# A nanobody against a PEP-utilising enzyme mobile domain

An arginine stands on a helix of the target, a PEP-utilising enzyme mobile domain-containing protein from a Roizmanbacteria bacterium. Around it lie hydrophobic side chains and, farther off, an aspartate in a loop. The binder is a nanobody of 114 residues.

Target sequence: MAIILKGTPASLGVATGKVKILHNPSEIHKVNKGDILVTEMTDPLYMHAIRKAGGIITNIGGVLCHAAIVAREFKIPCIVGTINATTVLKDEQLVSMDATKGEIQDG

Starting nanobody: QVQLQESGGGLVQAGGSLRLSCAASGSIPSDAVLGWYRQAPGKQREFVAISFGTRSAYAGSVKGRFTISRDNAKNTVYLQMNSLEPEDTAVYYCNVETLRNDYWGQGTQVTVSA

Predicted starting complex, target first:
């Protein structure tokens, strides 16, 4: 399986799940338990979706951004700073993420 | 520990308005996300509105009709509901969520008659 995205490890671990792309906080209900939350960035309005997520991927942010901080607290694998995850990935796409390496693979 | 108690529900005709209140037993933490959710009979609980600081977000079905707000002096969260429809009939739950805690009220019934 080829690596399709890279980013900065923000919360270690691995996860496999369906991608749910959120463009704004009104979409938090799209995320089911174990899904991979994919968004530009997170802020406190995303908390209900974050709690359900099995993994988190963001376009922007560093190790001190909101997504990184809450993911470490919840022990959810998290990769930030992928630049374009929201445009490269598609809703319902099955992906595997290795947040130890900062790598995302299809399937 | 924060305890939440909703009030202000009841029976209203379609097109009417209600204001729900959610009283907190202690200070609502400054990092809390405030929310309203609802559950109609036989359905899963669904998102209605959330607020943090000056920002808010709403479910598409209620946007423009419902407004979440807060009075810090009273430790109270509000949901102003205008232009009510029969489809808004549900038990409405107040939610206060912090990084470590997720507090819910017991709910208040809103029934909208045609």
């Amino acid at each position: 399986m080829a690596i399709i995205l890279k980013g900065t490890p923000a919360s270690l671990g691995v996860a496999t799940g369906k991608v749910k792309i959120l463009h704004n906080p009104s979409e938090i209900h799209k995320v089911n338990k174990g899904d991979i939350l994919v968004t530009e960035m997170t802020d406190p309005l995303y908390m209900h979706a974050i709690r359900k997520a099995g993994g988190i991927i963001t376009n922007i942010g560093g190790v001190l951004c909101h997504a990184a901080i809450v993911a470490r607290e919840f022990k959810i694998p998290c990769i930030v700073g992928t630049i374009n995850a929201t445009t490269v990935l598609k809703d319902e796409q099955l992906v595997s993420m290795d947040a130890t390496k900062g790598e995302i693979q299809d399937g | 520990q924060v305890q939440l108690q909703e009030s202000g529900g009841g029976l209203v005709q379609a097109g009417g308005s209600l204001r729900l209140s959610c009283a907190a037993s202690g200070s609502i933490p400054s990092d809390a996300v405030l929310g309203w959710y609802r559950q109609a009979p036989g359905k899963q609980r669904e998102f209605v509105a959330i607020s943090f600081g000056t920002r808010s977000a709403y479910a598409g079905s209620v946007k423009g009709r419902f407004t979440i707000s807060r009075d810090n002096a009273k430790n109270t969260v509000y949901l102003q509901m205008n232009s009510l429809e029969p489809e808004d009939t549900a038990v409405y739950y107040c939610n206060v969520e912090t990084l470590r805690n997720d507090y819910w009220g017991q709910g208040t019934q809103v029934t909208v008659s045609a």

All structures and binding effects here come from computation, and none has been measured. Numbering runs sequentially along each chain and follows no antibody scheme. Each round mutates the parent, meaning the best design so far, and is judged against it.

## The CDR2 contacts

What would you expect R55H/Y58E to do to binding? Probably weaken it greatly. In the parent, R55 of CDR2 forms a salt bridge with target D43 and lies against target L45, while Y58 only grazes target S26. The variant has no reliable pose. Histidine is shorter and mostly neutral, so it may forfeit the bridge, although Y58E could also contribute.

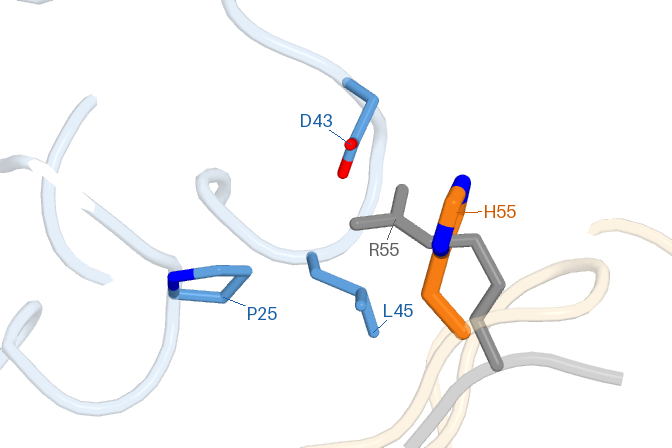
R55H, overlaid on the parent's pose near target P25, D43 and L45, with the old side chain gray, the new one orange and target residues blue. The close-ups each come from a single predicted structure, whose polar contacts are dashed; the text counts only contacts that most of the models share.

Is R55F/N101D expected to enhance or reduce affinity? To reduce it sharply, with no dependable pose. Phenylalanine could cover target L45 but offers D43 no charge. Binder N101, in CDR3, only brushes target R51, and an acid there evidently does not rescue the pair.

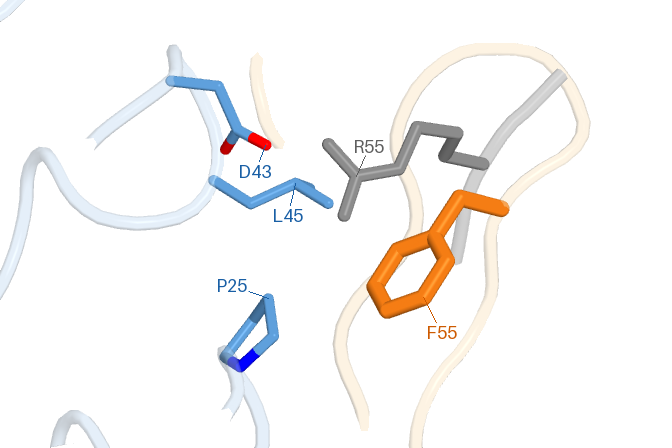
R55F beside target P25, D43 and L45.

How does I50E/F52L look for binding? Very poor, by prediction. Binder I50 and F52 both rest on target L45, and F52 also meets P44. The variant cannot be placed with confidence, but a charge and a smaller side chain could plausibly spoil this hydrophobic contact.

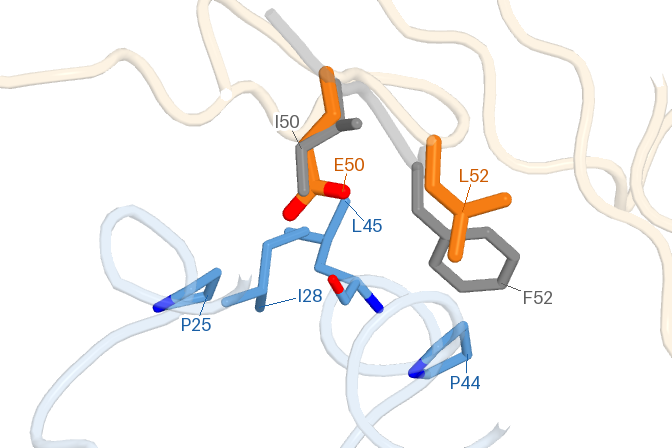
I50E/F52L near target P25, I28, P44 and L45.

Suppose you are deciding whether to order R55Y: should it bind better or worse than the parent? Far worse, the prediction says, and its pose is uncertain. This lone mutation isolates position 55. The likely inference is that a neutral ring, even with a hydroxyl, cannot replace arginine's salt bridge to target D43.

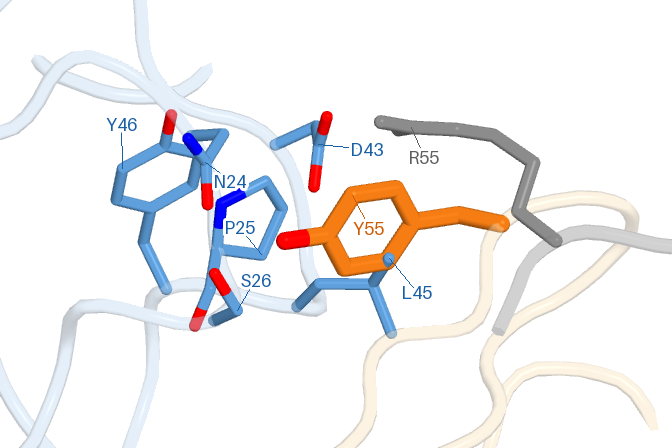
R55Y, overlaid on the parent's pose near target P25, D43, L45 and Y46.

## CDR2 and the tip of CDR3

How is predicted binding affected by A57L/L99G? Very negatively, and no trustworthy pose emerges. Binder A57 sits against target P25 and S26, where leucine may be too bulky. Binder L99 contacts target V70, E73 and F74 and hydrogen-bonds to R51 through its backbone. Glycine removes that side chain, so either mutation could be responsible.

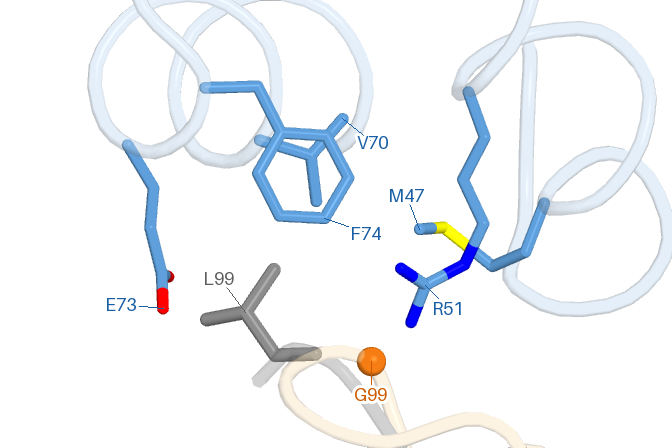
L99G among target M47, R51, V70, E73 and F74.

What is V33L/R55D likely to do to binding strength? Probably weaken it severely, leaving the pose unresolved. Aspartate puts a negative charge where arginine paired with target D43, inviting repulsion. V33, in CDR1, touches target P44, and the effect of enlarging it cannot be separated out.

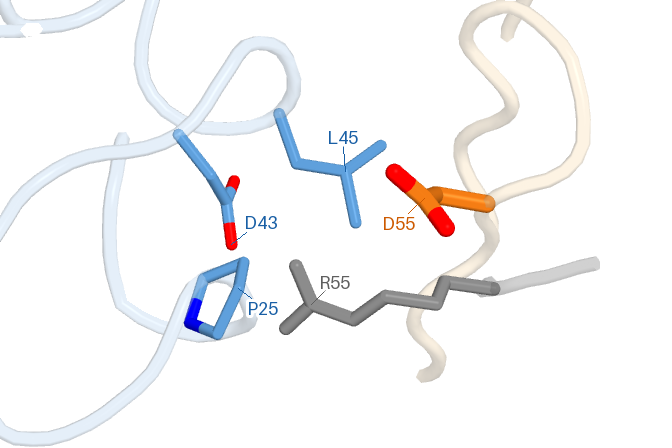
R55D beside target P25, D43 and L45.

Should F52H/L99V raise or lower affinity? It is expected to raise it, and this variant becomes the parent. H52 retains phenylalanine's contacts with target P44 and L45. V99 keeps the backbone bond to target R51 and still touches E73 and F74, but trades V70 for M47. Elsewhere, binder E97 gains target H48 and binder F47 leaves target I28. This round alone cannot say which mutation helps.

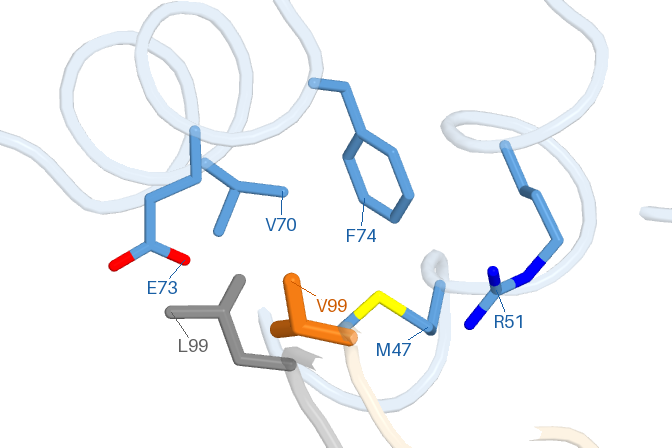
L99V among target M47, R51, V70, E73 and F74.

What are the prospects for R55V/R100I? Poor: predicted binding deteriorates greatly, with no credible pose. Binder R100 barely reaches target R51 in this parent. The more obvious loss is at position 55, since valine cannot form the bridge to target D43.

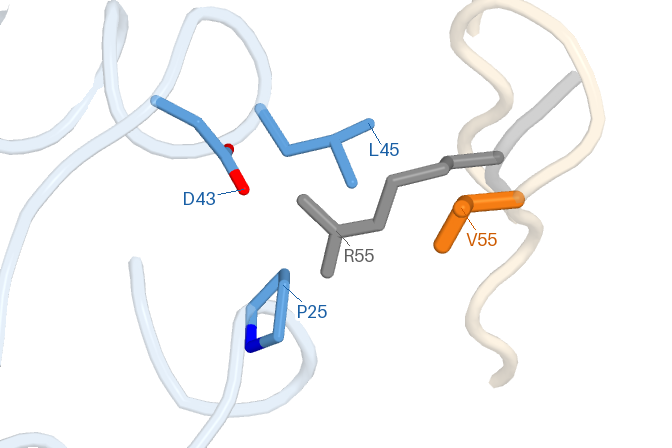
R55V beside target P25, D43 and L45.

If you order V99L, should you expect better or worse binding? Better, and the leucine is carried forward. It keeps target M47, F74 and the backbone bond to R51, and no longer touches E73. Those contacts hardly explain the gain, though the longer side chain may fit more snugly. The design now differs from the start only by F52H, so that mutation earns credit for a predicted improvement.

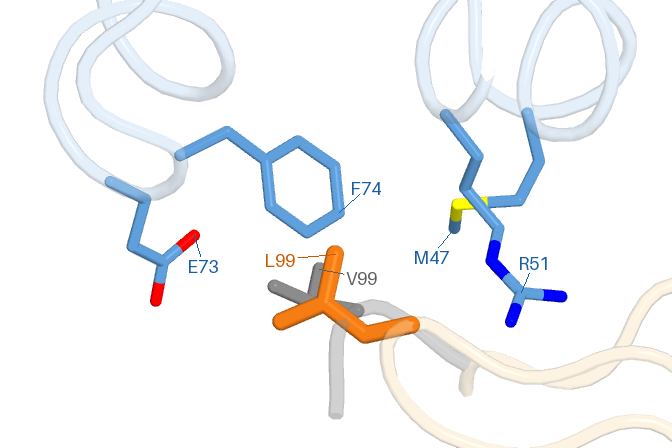
V99L near target M47, R51, E73 and F74.

How does R55Q/A57R affect computed binding? Strongly for the worse, and the pose is in doubt. Glutamine can hydrogen-bond but has no charge for target D43. Arginine at binder position 57 does not compensate, and may crowd target P25 and S26, which alanine meets at close range.

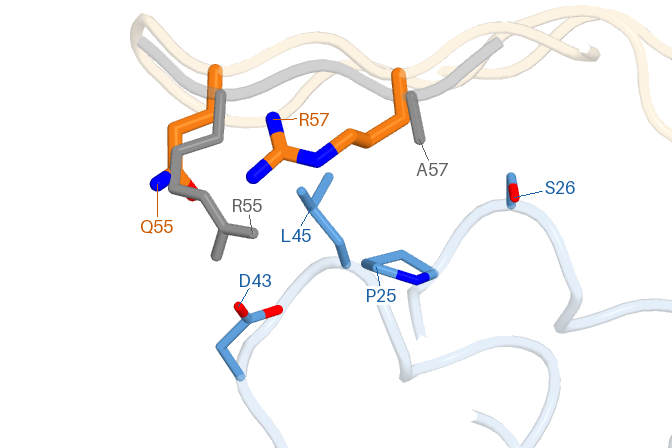
R55Q/A57R near target P25, S26, D43 and L45.

## CDR3 against the target's helices

What would you expect of T98S/L99M? Probably stronger binding, and both mutations join the parent. S98 preserves threonine's backbone bond to target R51. M99 keeps leucine's contacts and adds packing against target I50, R51 and V70, suggesting that a flexible hydrophobic chain reaches farther into this pocket. Binder D31 also gains target M47, and binder D102 forms a salt bridge with R51. The credit belongs to the pair.

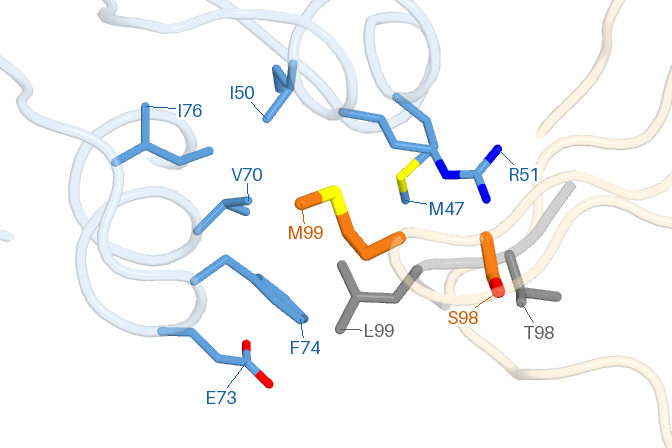
T98S/L99M near target M47, I50, R51, V70 and F74.

Is S51I/M99W expected to enhance or reduce affinity? To enhance it, so this is the new parent. W99 meets the same target residues as methionine (M47, I50, R51, V70 and F74) and keeps the backbone bond. Binder position 51 only skims target L45 before and after, while binder R100 loses its packing on F74. The broad indole may fill the pocket better, but the contacts do not establish that.

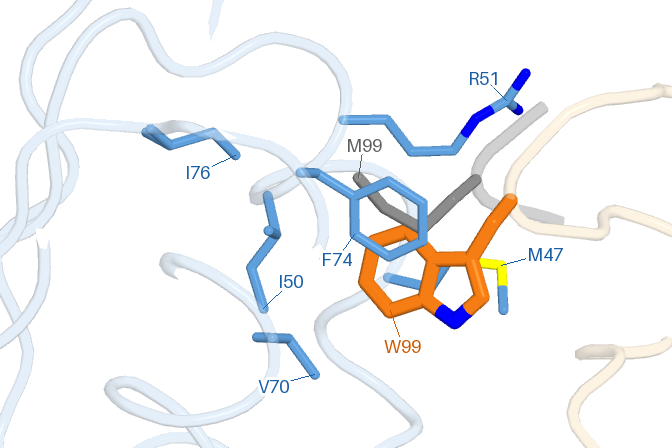
M99W among target M47, I50, R51, V70 and F74.

How does I51V/S98T look? Unremarkable, with predicted binding about unchanged, so the parent stays. Binder position 51 remains at the fringe of target L45. Position 98 bonds to target R51 through its backbone, which serine and threonine supply equally.

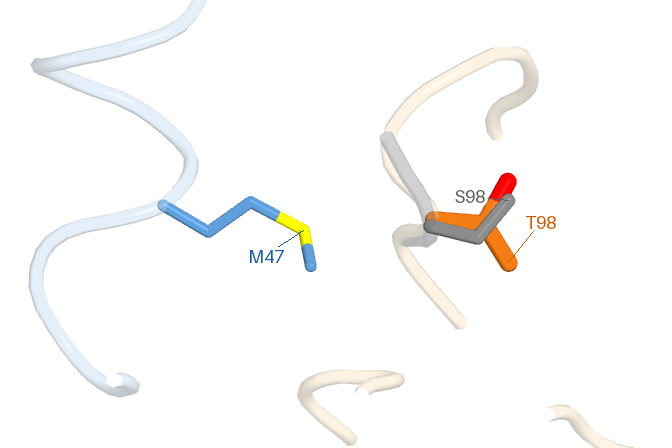
S98T beside target M47.

Would an S98D variant bind better or worse? Neither, by prediction: it is about the same and is not adopted. The backbone bond to target R51 persists, and the new carboxylate forms no salt bridge. Side-chain identity seems to matter little here.

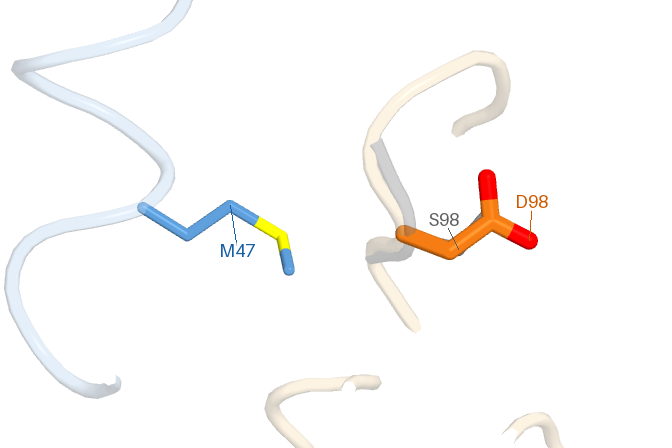
S98D beside target M47.

How is predicted binding affected by E97Y/W99V? Very negatively. Binder E97 packs against target M47, H48 and R51, with a hydrogen bond to H48 and a salt bridge to R51. Tyrosine keeps the packing but replaces those polar links with a hydrogen bond to R51. V99 touches M47, V70 and E73 but gives up target I50, R51 and F74, and the backbone bonds from positions 98 and 99 disappear. New hydrogen bonds from binder Y37 and N95 to target H48 do not make up for this. Valine appeared in an improved design earlier, so it cannot simply take all the blame.

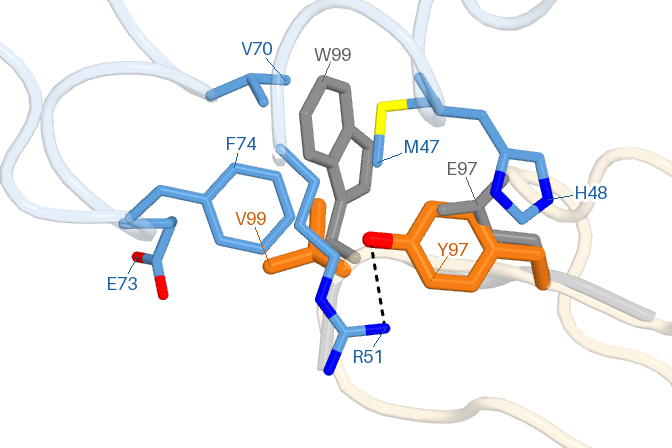
E97Y/W99V near target M47, H48, R51, V70 and F74, with the parent overlaid on the variant's pose.

## Around target L45 and the rim

What might I50Y/R55H do to binding strength? Probably weaken it greatly. The nanobody is modelled in a different pose, without the bridge to target D43 or either position's contact with L45. Binder Y50 instead touches target T8, P9 and V63 and hydrogen-bonds to the P9 backbone, while H55 meets target L12. These contacts presumably reflect displacement from the original site.

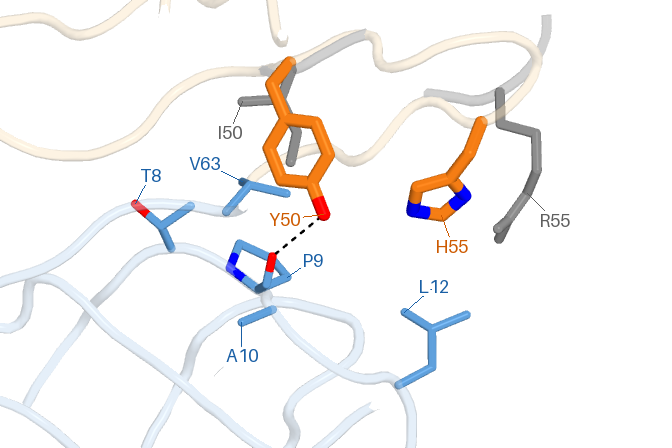
I50Y/R55H near target T8, P9, L12 and V63, with the parent overlaid on the variant's pose.

Should R100K enhance or reduce affinity? It is expected to do neither, and the parent stands. Arginine only grazes target R51 and F74, and lysine grazes R51 alone. A swap that conserves charge at the rim has little to disturb.

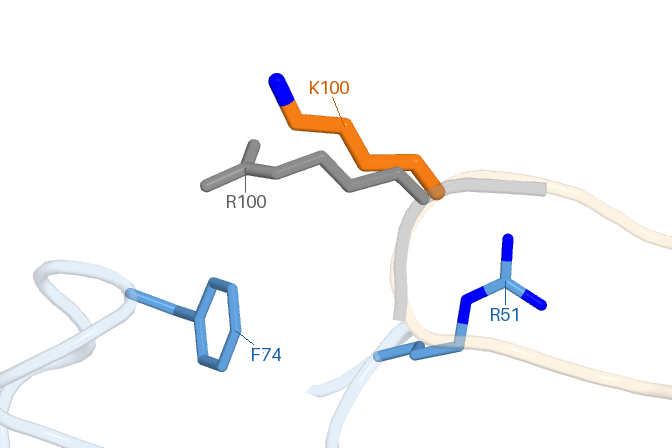
R100K near target R51 and F74.

How does V33F/Y58T look for binding? Very poor in the prediction, with no secure pose. In this parent, V33 sits against target L45 and M47, where phenylalanine may not fit. Binder Y58 scarcely touches target S26, but could support the nanobody's own structure, so the cause remains open.

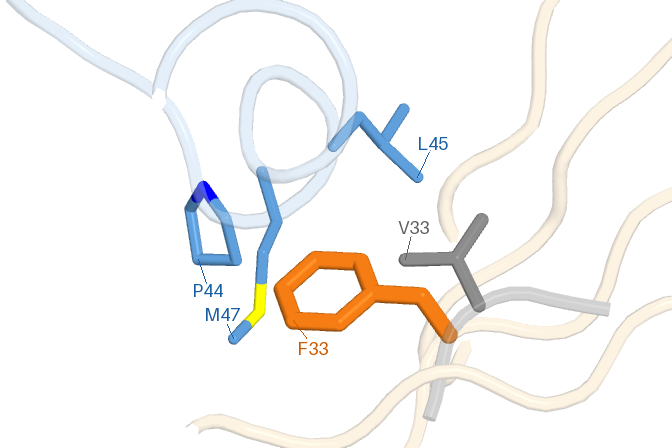
V33F near target P44, L45 and M47.

## The whole interface

The best design carries S51I/F52H/T98S/L99W. It is predicted to bind far better than the start, and its modelled interface is confident.

Final nanobody: QVQLQESGGGLVQAGGSLRLSCAASGSIPSDAVLGWYRQAPGKQREFVAIIHGTRSAYAGSVKGRFTISRDNAKNTVYLQMNSLEPEDTAVYYCNVESWRNDYWGQGTQVTVSA

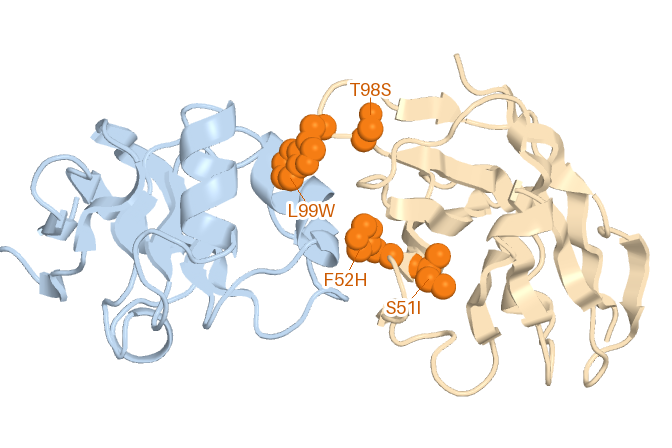
The final complex, with the target pale blue, the binder pale orange and side chains that differ from the start shown as orange spheres.

The predictions favor a binder anchored by charge in two places. Binder R55 pairs with target D43, and every variant replacing it fares far worse, although only R55Y tests this alone. Target R51 takes salt bridges from binder E97 and D102, along with backbone hydrogen bonds from positions 98 and 99.

At binder position 99, they favor a large hydrophobic side chain against target M47, I50, V70 and F74, with tryptophan in the best design. Around target P44 and L45, they favor histidine over phenylalanine at binder position 52, supported by binder V33 and I50. Binder A57 fits against target P25 and S26, while framework residues Y37 and F47 meet target H29. Positions 51, 98 and 100 tolerate the conservative swaps tried.

Above all, the predictions argue against losing R55. Evidence from paired mutations also cautions against added bulk at binder positions 33, 50 and 57, an acid at 50, removing the acid at 97, and a small side chain at 99.